Researcher: The target, a DUF2283 domain-containing protein from Alphaproteobacteria, is MTDITYDPEADAVYITIARGKVERTEEAGPFIYDVDAEGHVVGIEVLSASKVLAPGDWKKAGPPKTAHISAAE
The starting nanobody is QVQLQESGGGLVQAGGSLRLSCAASGTGFRILAMGWYRQAPGKEREFVAAILAGGDIKYADSVKGRFTISRDNAKNTVYLQMNSLKPEDTAVYYCAVLVKLDGEPGLRHYWGQGTQVTVSS

In silico complex, binder last:
């Protein structure tokens, strides 16, 4: 299941393509690809999303997950 | 793992100034944005200011011209200079960071424990 999050204060989009562990990242312009150990893209980070992406439903995506805080321990 | 340490809150008279600090520490992540939210008793948490990794800065309308956000990239520390403080600024101020964790897909918000700012008249 593909999932999209948008943080309007940071203007950052993340597109989850698949569940899995990220082995490395690869960058191409405003896009950062999360790649697993088999070389498959599992997620895509888009920086400055409102300047990069055409207007669309991605602006309505919910925000990134909040981690539980106690100094993040 | 992300750790946040806030400081700088306190009690101040109206018209006074305070500077808040929030240091992000730990390994295994990249910071995309740092900023501040606040929550007064009985109200919803509201956005105050943010500085993005690329340097862009955003402010809530209620604080423009009075608050200044800045960042020391070498220390991964964000500062909020609060001038011309009003009783309406009384709230718990939370440091917030947006990160990408190494090894995991997705972005995450981390929030500090909060620091009390009280502005008396």
């Amino acid at each position: 299941m593909t999932d999209i999050t948008y943080d309007p204060e940071a203007d950052a989009v993340y597109i989850t393509i698949a569940r899995g562990k990220v082995e490395r990242t690869e960058e191409a312009g405003p896009f950062i690809y999360d790649v697993d150990a088999e070389g498959h893209v599992v997620g895509i980070e888009v920086l400055s999303a409102s300047k990069v992406l055409a207007p669309g439903d991605w602006k309505k995506a919910g925000p990134p997950k909040t981690a539980h805080i106690s100094a993040a321990e | 793992q992300v750790q946040l340490q806030e400081s700088g809150g306190g009690l101040v008279q109206a018209g006074g100034s305070l500077r808040l600090s929030c240091a992000a520490s730990g390994t295994g992540f990249r910071i995309l944005a740092m900023g501040w939210y606040r929550q007064a008793p009985g109200k919803e948490r509201e956005f105050v200011a943010a500085i993005l990794a690329g340097g862009d800065i955003k402010y809530a309308d209620s604080v423009k011209g009075r608050f200044t956000i800045s960042r020391d990239n070498a220390k991964n520390t964000v500062y909020l200079q609060m001038n011309s403080l009003k009783p309406e600024d009384t709230a718990v101020y939370y440091c917030a960071v947006l990160v990408k964790l190494d090894g995991e897909p997705g972005l995450r918000h981390y929030w500090g424990q909060g620091t009390q700012v009280t502005v008396s008249s």
Where do they meet?

Modeller: Numbering sequentially along each chain, the nanobody covers target strand residues D7, Y14, D34, E45 and L47, and loops around A10 and P64. CDR3 supplies much of the contact. All structures here are computed, and every effect comes from comparing predictions, not measurements.

Researcher: With that design as parent, does R108N plus H109V leave affinity intact?

Modeller: No, predicted affinity drops. In the parent, CDR3's H109 hydrogen-bonds to target D7, rests on P64 and pairs backbones with K65 and A67, while R108 only grazes that loop. The mutant has no reliable pose, so its contacts are unknown.

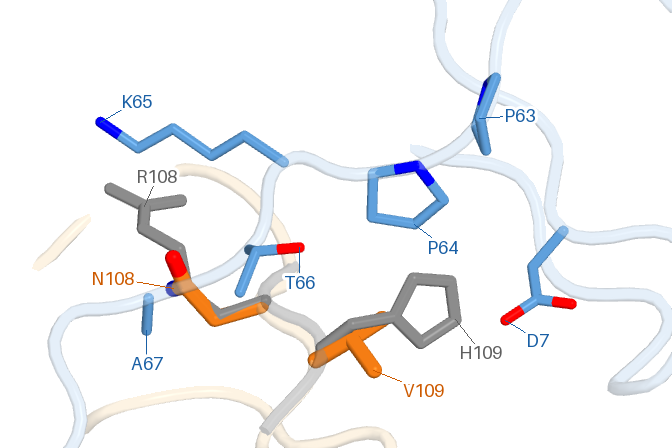
R108N and H109V near target D7, P64 and K65, with old side chains gray, new ones orange and target residues blue. Dashes in these pictures mark polar contacts in a single prediction; a bond that most other predictions lack is treated as absent in the text.

Researcher: Is binding impaired by L107M with Y110F?

Modeller: Yes, severely in the prediction, leaving no trustworthy pose. In CDR3, L107 sits against target Y14, E45 and P64, and Y110 against A67. Both substitutions are conservative, so shape or the tyrosine hydroxyl may matter.

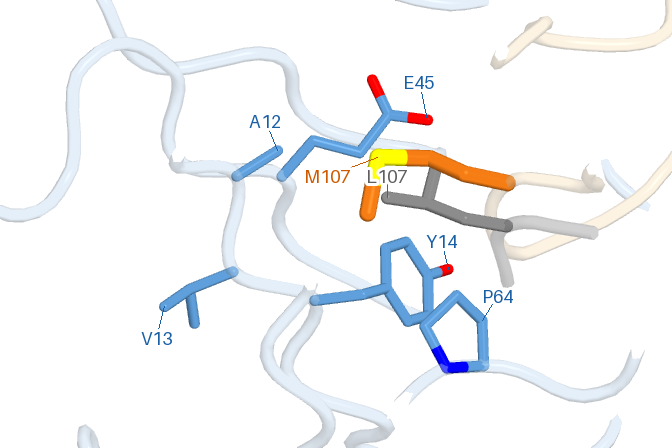
L107M near target Y14, E45 and P64.

Researcher: How does binding shift, if at all, with L32V and L52M?

Modeller: Sharply downward in the model, with placement uncertain. CDR1's L32 touches target E45 and L47, and CDR2's L52 touches A10. The shorter valine may not reach, but methionine could equally be responsible.

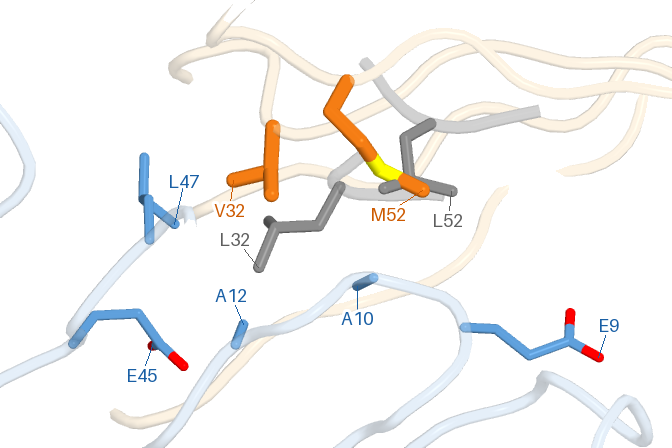
L32V and L52M near target A10, E45 and L47.

Researcher: Would one anticipate L107F with H109N binding less well than the parent?

Modeller: Yes, much weaker binding is expected, and no clear pose emerges. Phenylalanine may crowd the space by target Y14, while asparagine removes the ring lying on target P64.

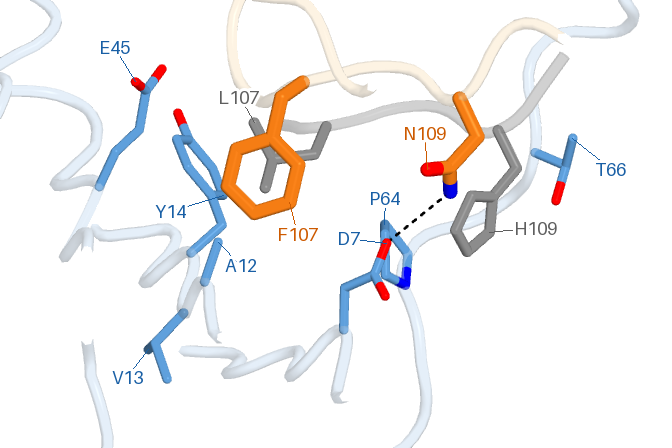
L107F and H109N near target D7, Y14 and P64.

Researcher: Is the R30G, L52A mutant better, worse or the same?

Modeller: Worse, as modelled. Glycine gives up CDR1's salt bridge to target E45, and alanine hardly reaches target A10. The binder's K58 also loses its hydrogen bond to the target's E9 backbone. These losses plausibly add up.

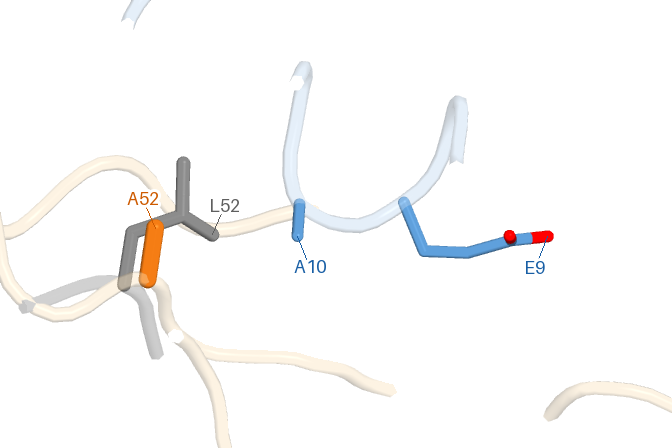
L52A near target E9 and A10.

Researcher: Does affinity survive H109N with Y110V?

Modeller: No, computed affinity falls steeply and the pose is unresolved. Two neighbouring rings go at once, perhaps leaving too little surface against target P64 and A67.

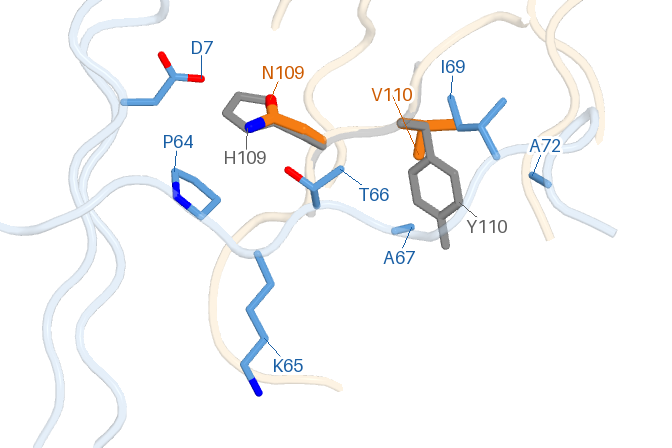
H109N and Y110V, laid onto the earlier pose, near target D7, P64 and A67.

Researcher: Do R30S and Y110H impair binding?

Modeller: Yes, heavily, by prediction, with no dependable complex. Serine cannot replace arginine's salt bridge to target E45, and histidine offers target A67 a smaller, more polar ring.

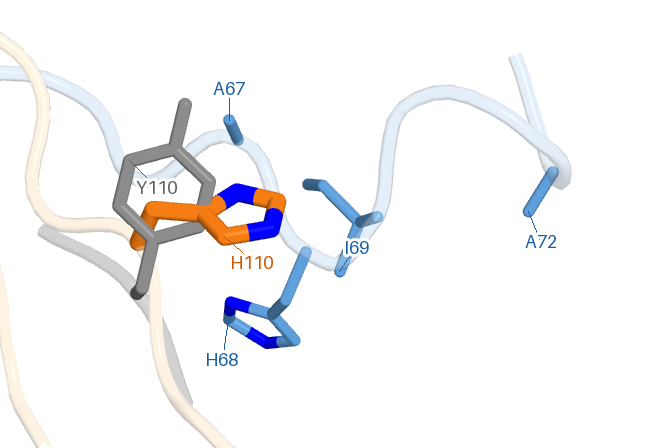
Y110H near target A67 and I69.

Researcher: Which way does binding move with L98R and Y110D?

Modeller: Far downward in the model, without a credible pose. CDR3's L98 lies against target D7 and P64. Arginine might seem suited to D7, but both substitutions put charges where uncharged side chains pack, which may be costly.

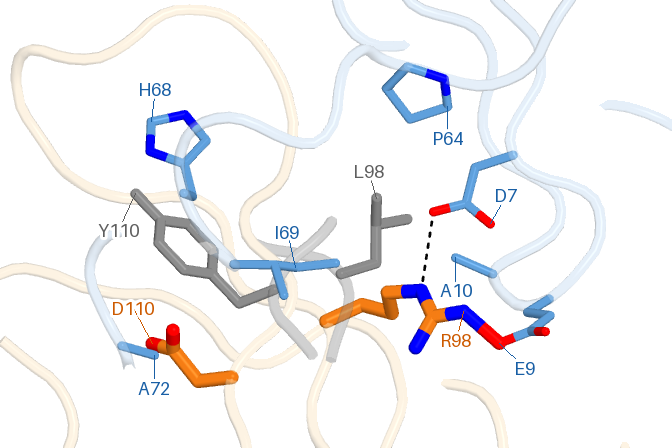
L98R and Y110D near target D7, P64 and I69.

Researcher: Should we expect weaker binding from D56N with L98I?

Modeller: Yes, weaker binding is predicted, and the placement is doubtful. CDR2's D56 only brushes target K51, though neutralising it could remove some attraction. Isoleucine branches closer to the backbone than leucine and may fit target P64 differently.

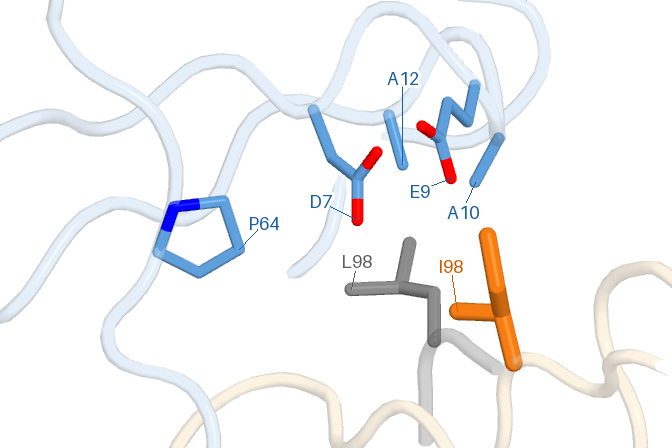
L98I near target D7 and P64.

Researcher: How does L32N with L98T compare with the parent?

Modeller: Far worse, as computed, with no settled pose. Two leucines become smaller and polar, probably thinning the packing on target L47 and P64.

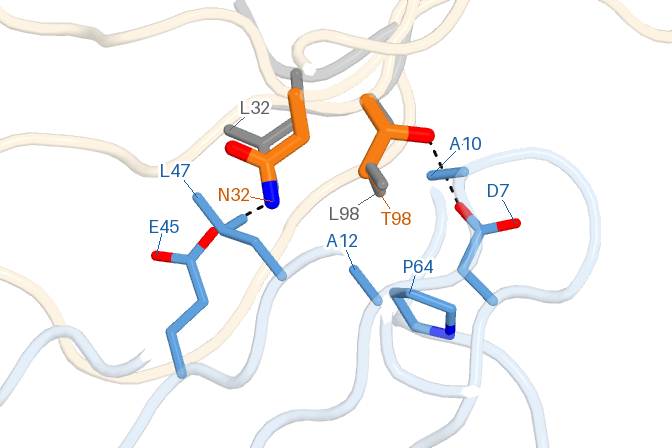
L32N and L98T near target D7, L47 and P64.

Researcher: Do L52D and L98M preserve affinity?

Modeller: No, predicted affinity plunges and no pose is convincing. Aspartate brings negative charge beside target A10, between the acidic E9 and D11, so repulsion is plausible. Methionine also reshapes the contact with target P64.

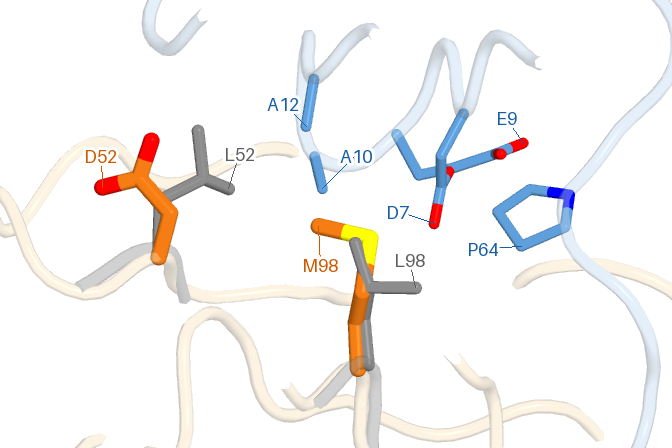
L52D and L98M, laid onto the earlier pose, near target E9, A10 and P64.

Researcher: Does binding suffer with D56P and L98T?

Modeller: Yes, greatly in the model, and the complex is ill-defined. Proline may distort CDR2, while threonine has less reach toward target D7 and P64. Every mutant replacing L98 ranks lower, though each carries another substitution.

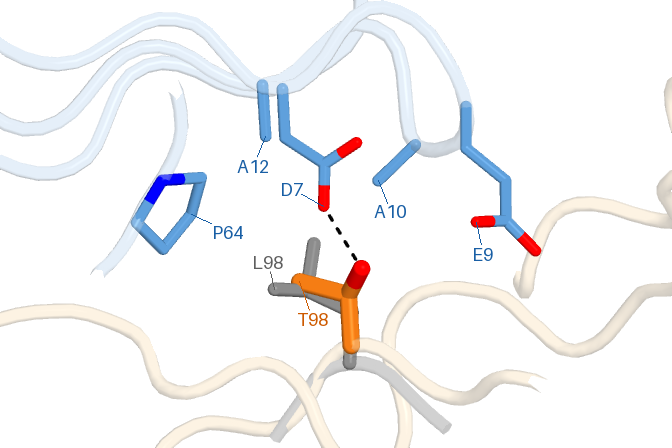
L98T near target D7 and P64.

Researcher: What shift comes with R30H and G106A?

Modeller: A large predicted fall, with no firm pose. Histidine is shorter than arginine and mostly neutral, a poor partner for target E45. CDR3's G106 hydrogen-bonds to target Y14 through its backbone, a geometry that even a methyl group might disturb.

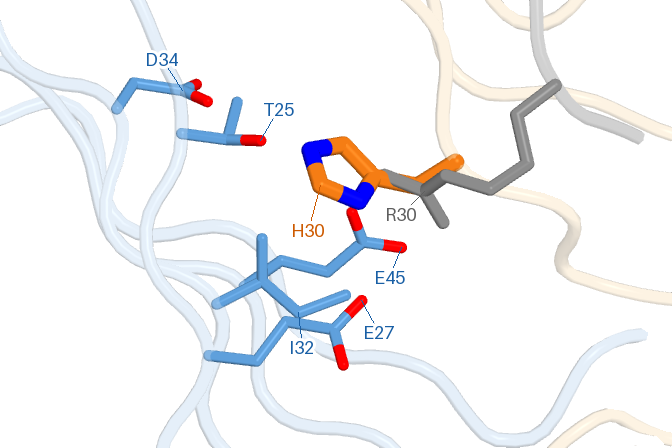
R30H near target D34 and E45.

Researcher: Would you anticipate K100S with G106R falling below the parent?

Modeller: Yes, far weaker binding is expected, with the pose undetermined. CDR3's K100 lies along target Y14 and forms a salt bridge with D34. Serine cannot make that bridge, and arginine adds bulk where glycine has none.

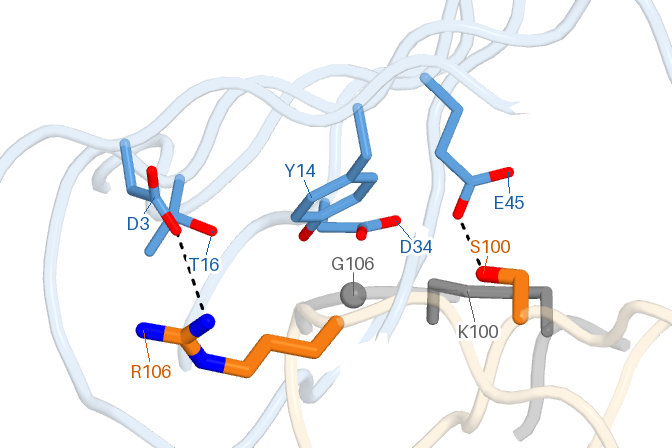
K100S and G106R near target Y14 and D34.

Researcher: Is G54R with R108Y better, worse or unchanged?

Modeller: Better, in the prediction. CDR2's G54 has no stable contact, whereas arginine reaches target L47. Tyrosine lies against target K65 and A67, where R108 only skims the loop. The added packing plausibly outweighs the binder's K58 losing its hydrogen bond to the target's E9 backbone, though neither substitution is isolated. This mutant becomes the parent.

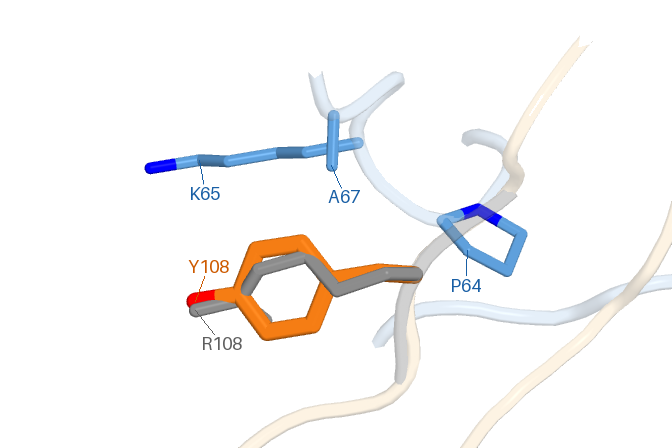
R108Y near target P64, K65 and A67.

Researcher: On this parent, do A53S and H109F leave affinity intact?

Modeller: No, computed affinity drops sharply, without a reliable pose. Phenylalanine cannot make histidine's hydrogen bond to target D7, and CDR2's A53 has no lasting target contact. The contacts don't reveal which substitution is responsible.

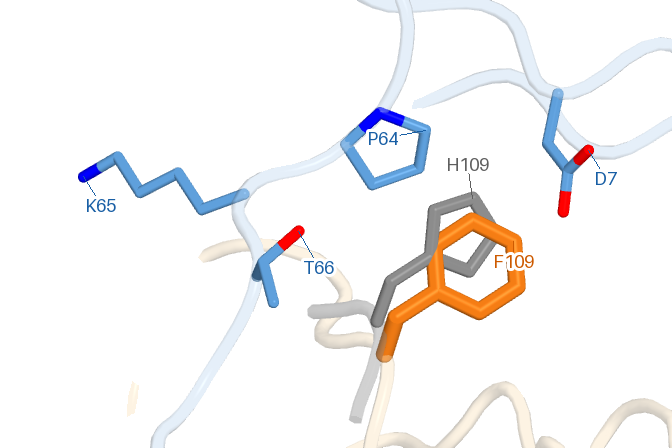
H109F near target D7, P64 and K65.

Researcher: Is binding impaired by L52N with H109F?

Modeller: Not at all; predicted binding is enhanced. Where leucine only rests on target A10, asparagine hydrogen-bonds to its backbone and touches L47. F109 packs against target D7 and P64 and retains the backbone pairing with K65 and A67, so the hydrogen bond to D7 is dispensable here. The earlier fall with H109F therefore seems to depend on its companion substitution.

Elsewhere, the binder's A50 gains contact with target E9, and its D56 hydrogen-bonds to target S48 but approaches the like-charged D11. The binder's Y37 loses a hydrogen bond to target E9, and its L107 loses contact with target E45. Both substitutions are kept.

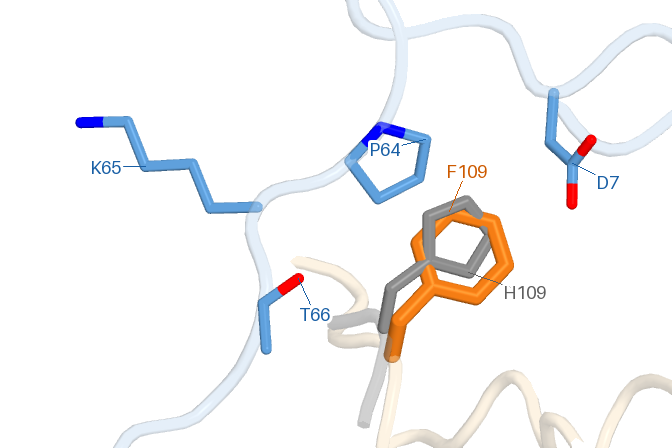
H109F near target D7, P64 and K65.

Researcher: Which design is best overall?

Modeller: That one, carrying L52N, G54R, R108Y and H109F. Its predicted binding is far better than the start's, with moderate confidence in the interface. Its sequence is QVQLQESGGGLVQAGGSLRLSCAASGTGFRILAMGWYRQAPGKEREFVAAINARGDIKYADSVKGRFTISRDNAKNTVYLQMNSLKPEDTAVYYCAVLVKLDGEPGLYFYWGQGTQVTVSS

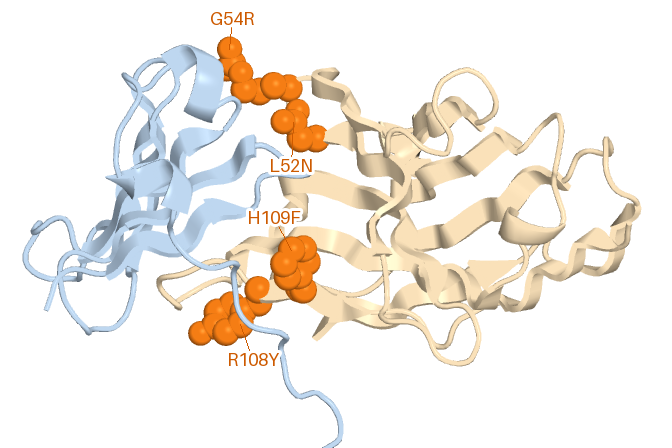
The final complex, target pale blue and binder pale orange, with side chains that differ from the start as orange spheres.

Researcher: What does this target want from a binder?

Modeller: The predictions favor positive side chains facing its acidic strands, with binder R30 at target E45 and binder K100 at target D34. They favor leucines at binder positions 32, 98 and 107, covering target L47, P64 and Y14, and glycine at 106. Aromatic rings at binder positions 108 to 110 suit the target's P64 to A67 loop, alongside backbone pairing from 109. In CDR2, they favor a neutral hydrogen-bonding side chain at 52 for the target's A10 backbone, and a long one at 54 to reach target L47 and S48.

They disfavor removing those salt bridges, replacing those leucines or Y110 even conservatively, enlarging G106, and placing an acid at binder position 52. Because every substitution comes paired with another, these preferences for individual positions remain inferences.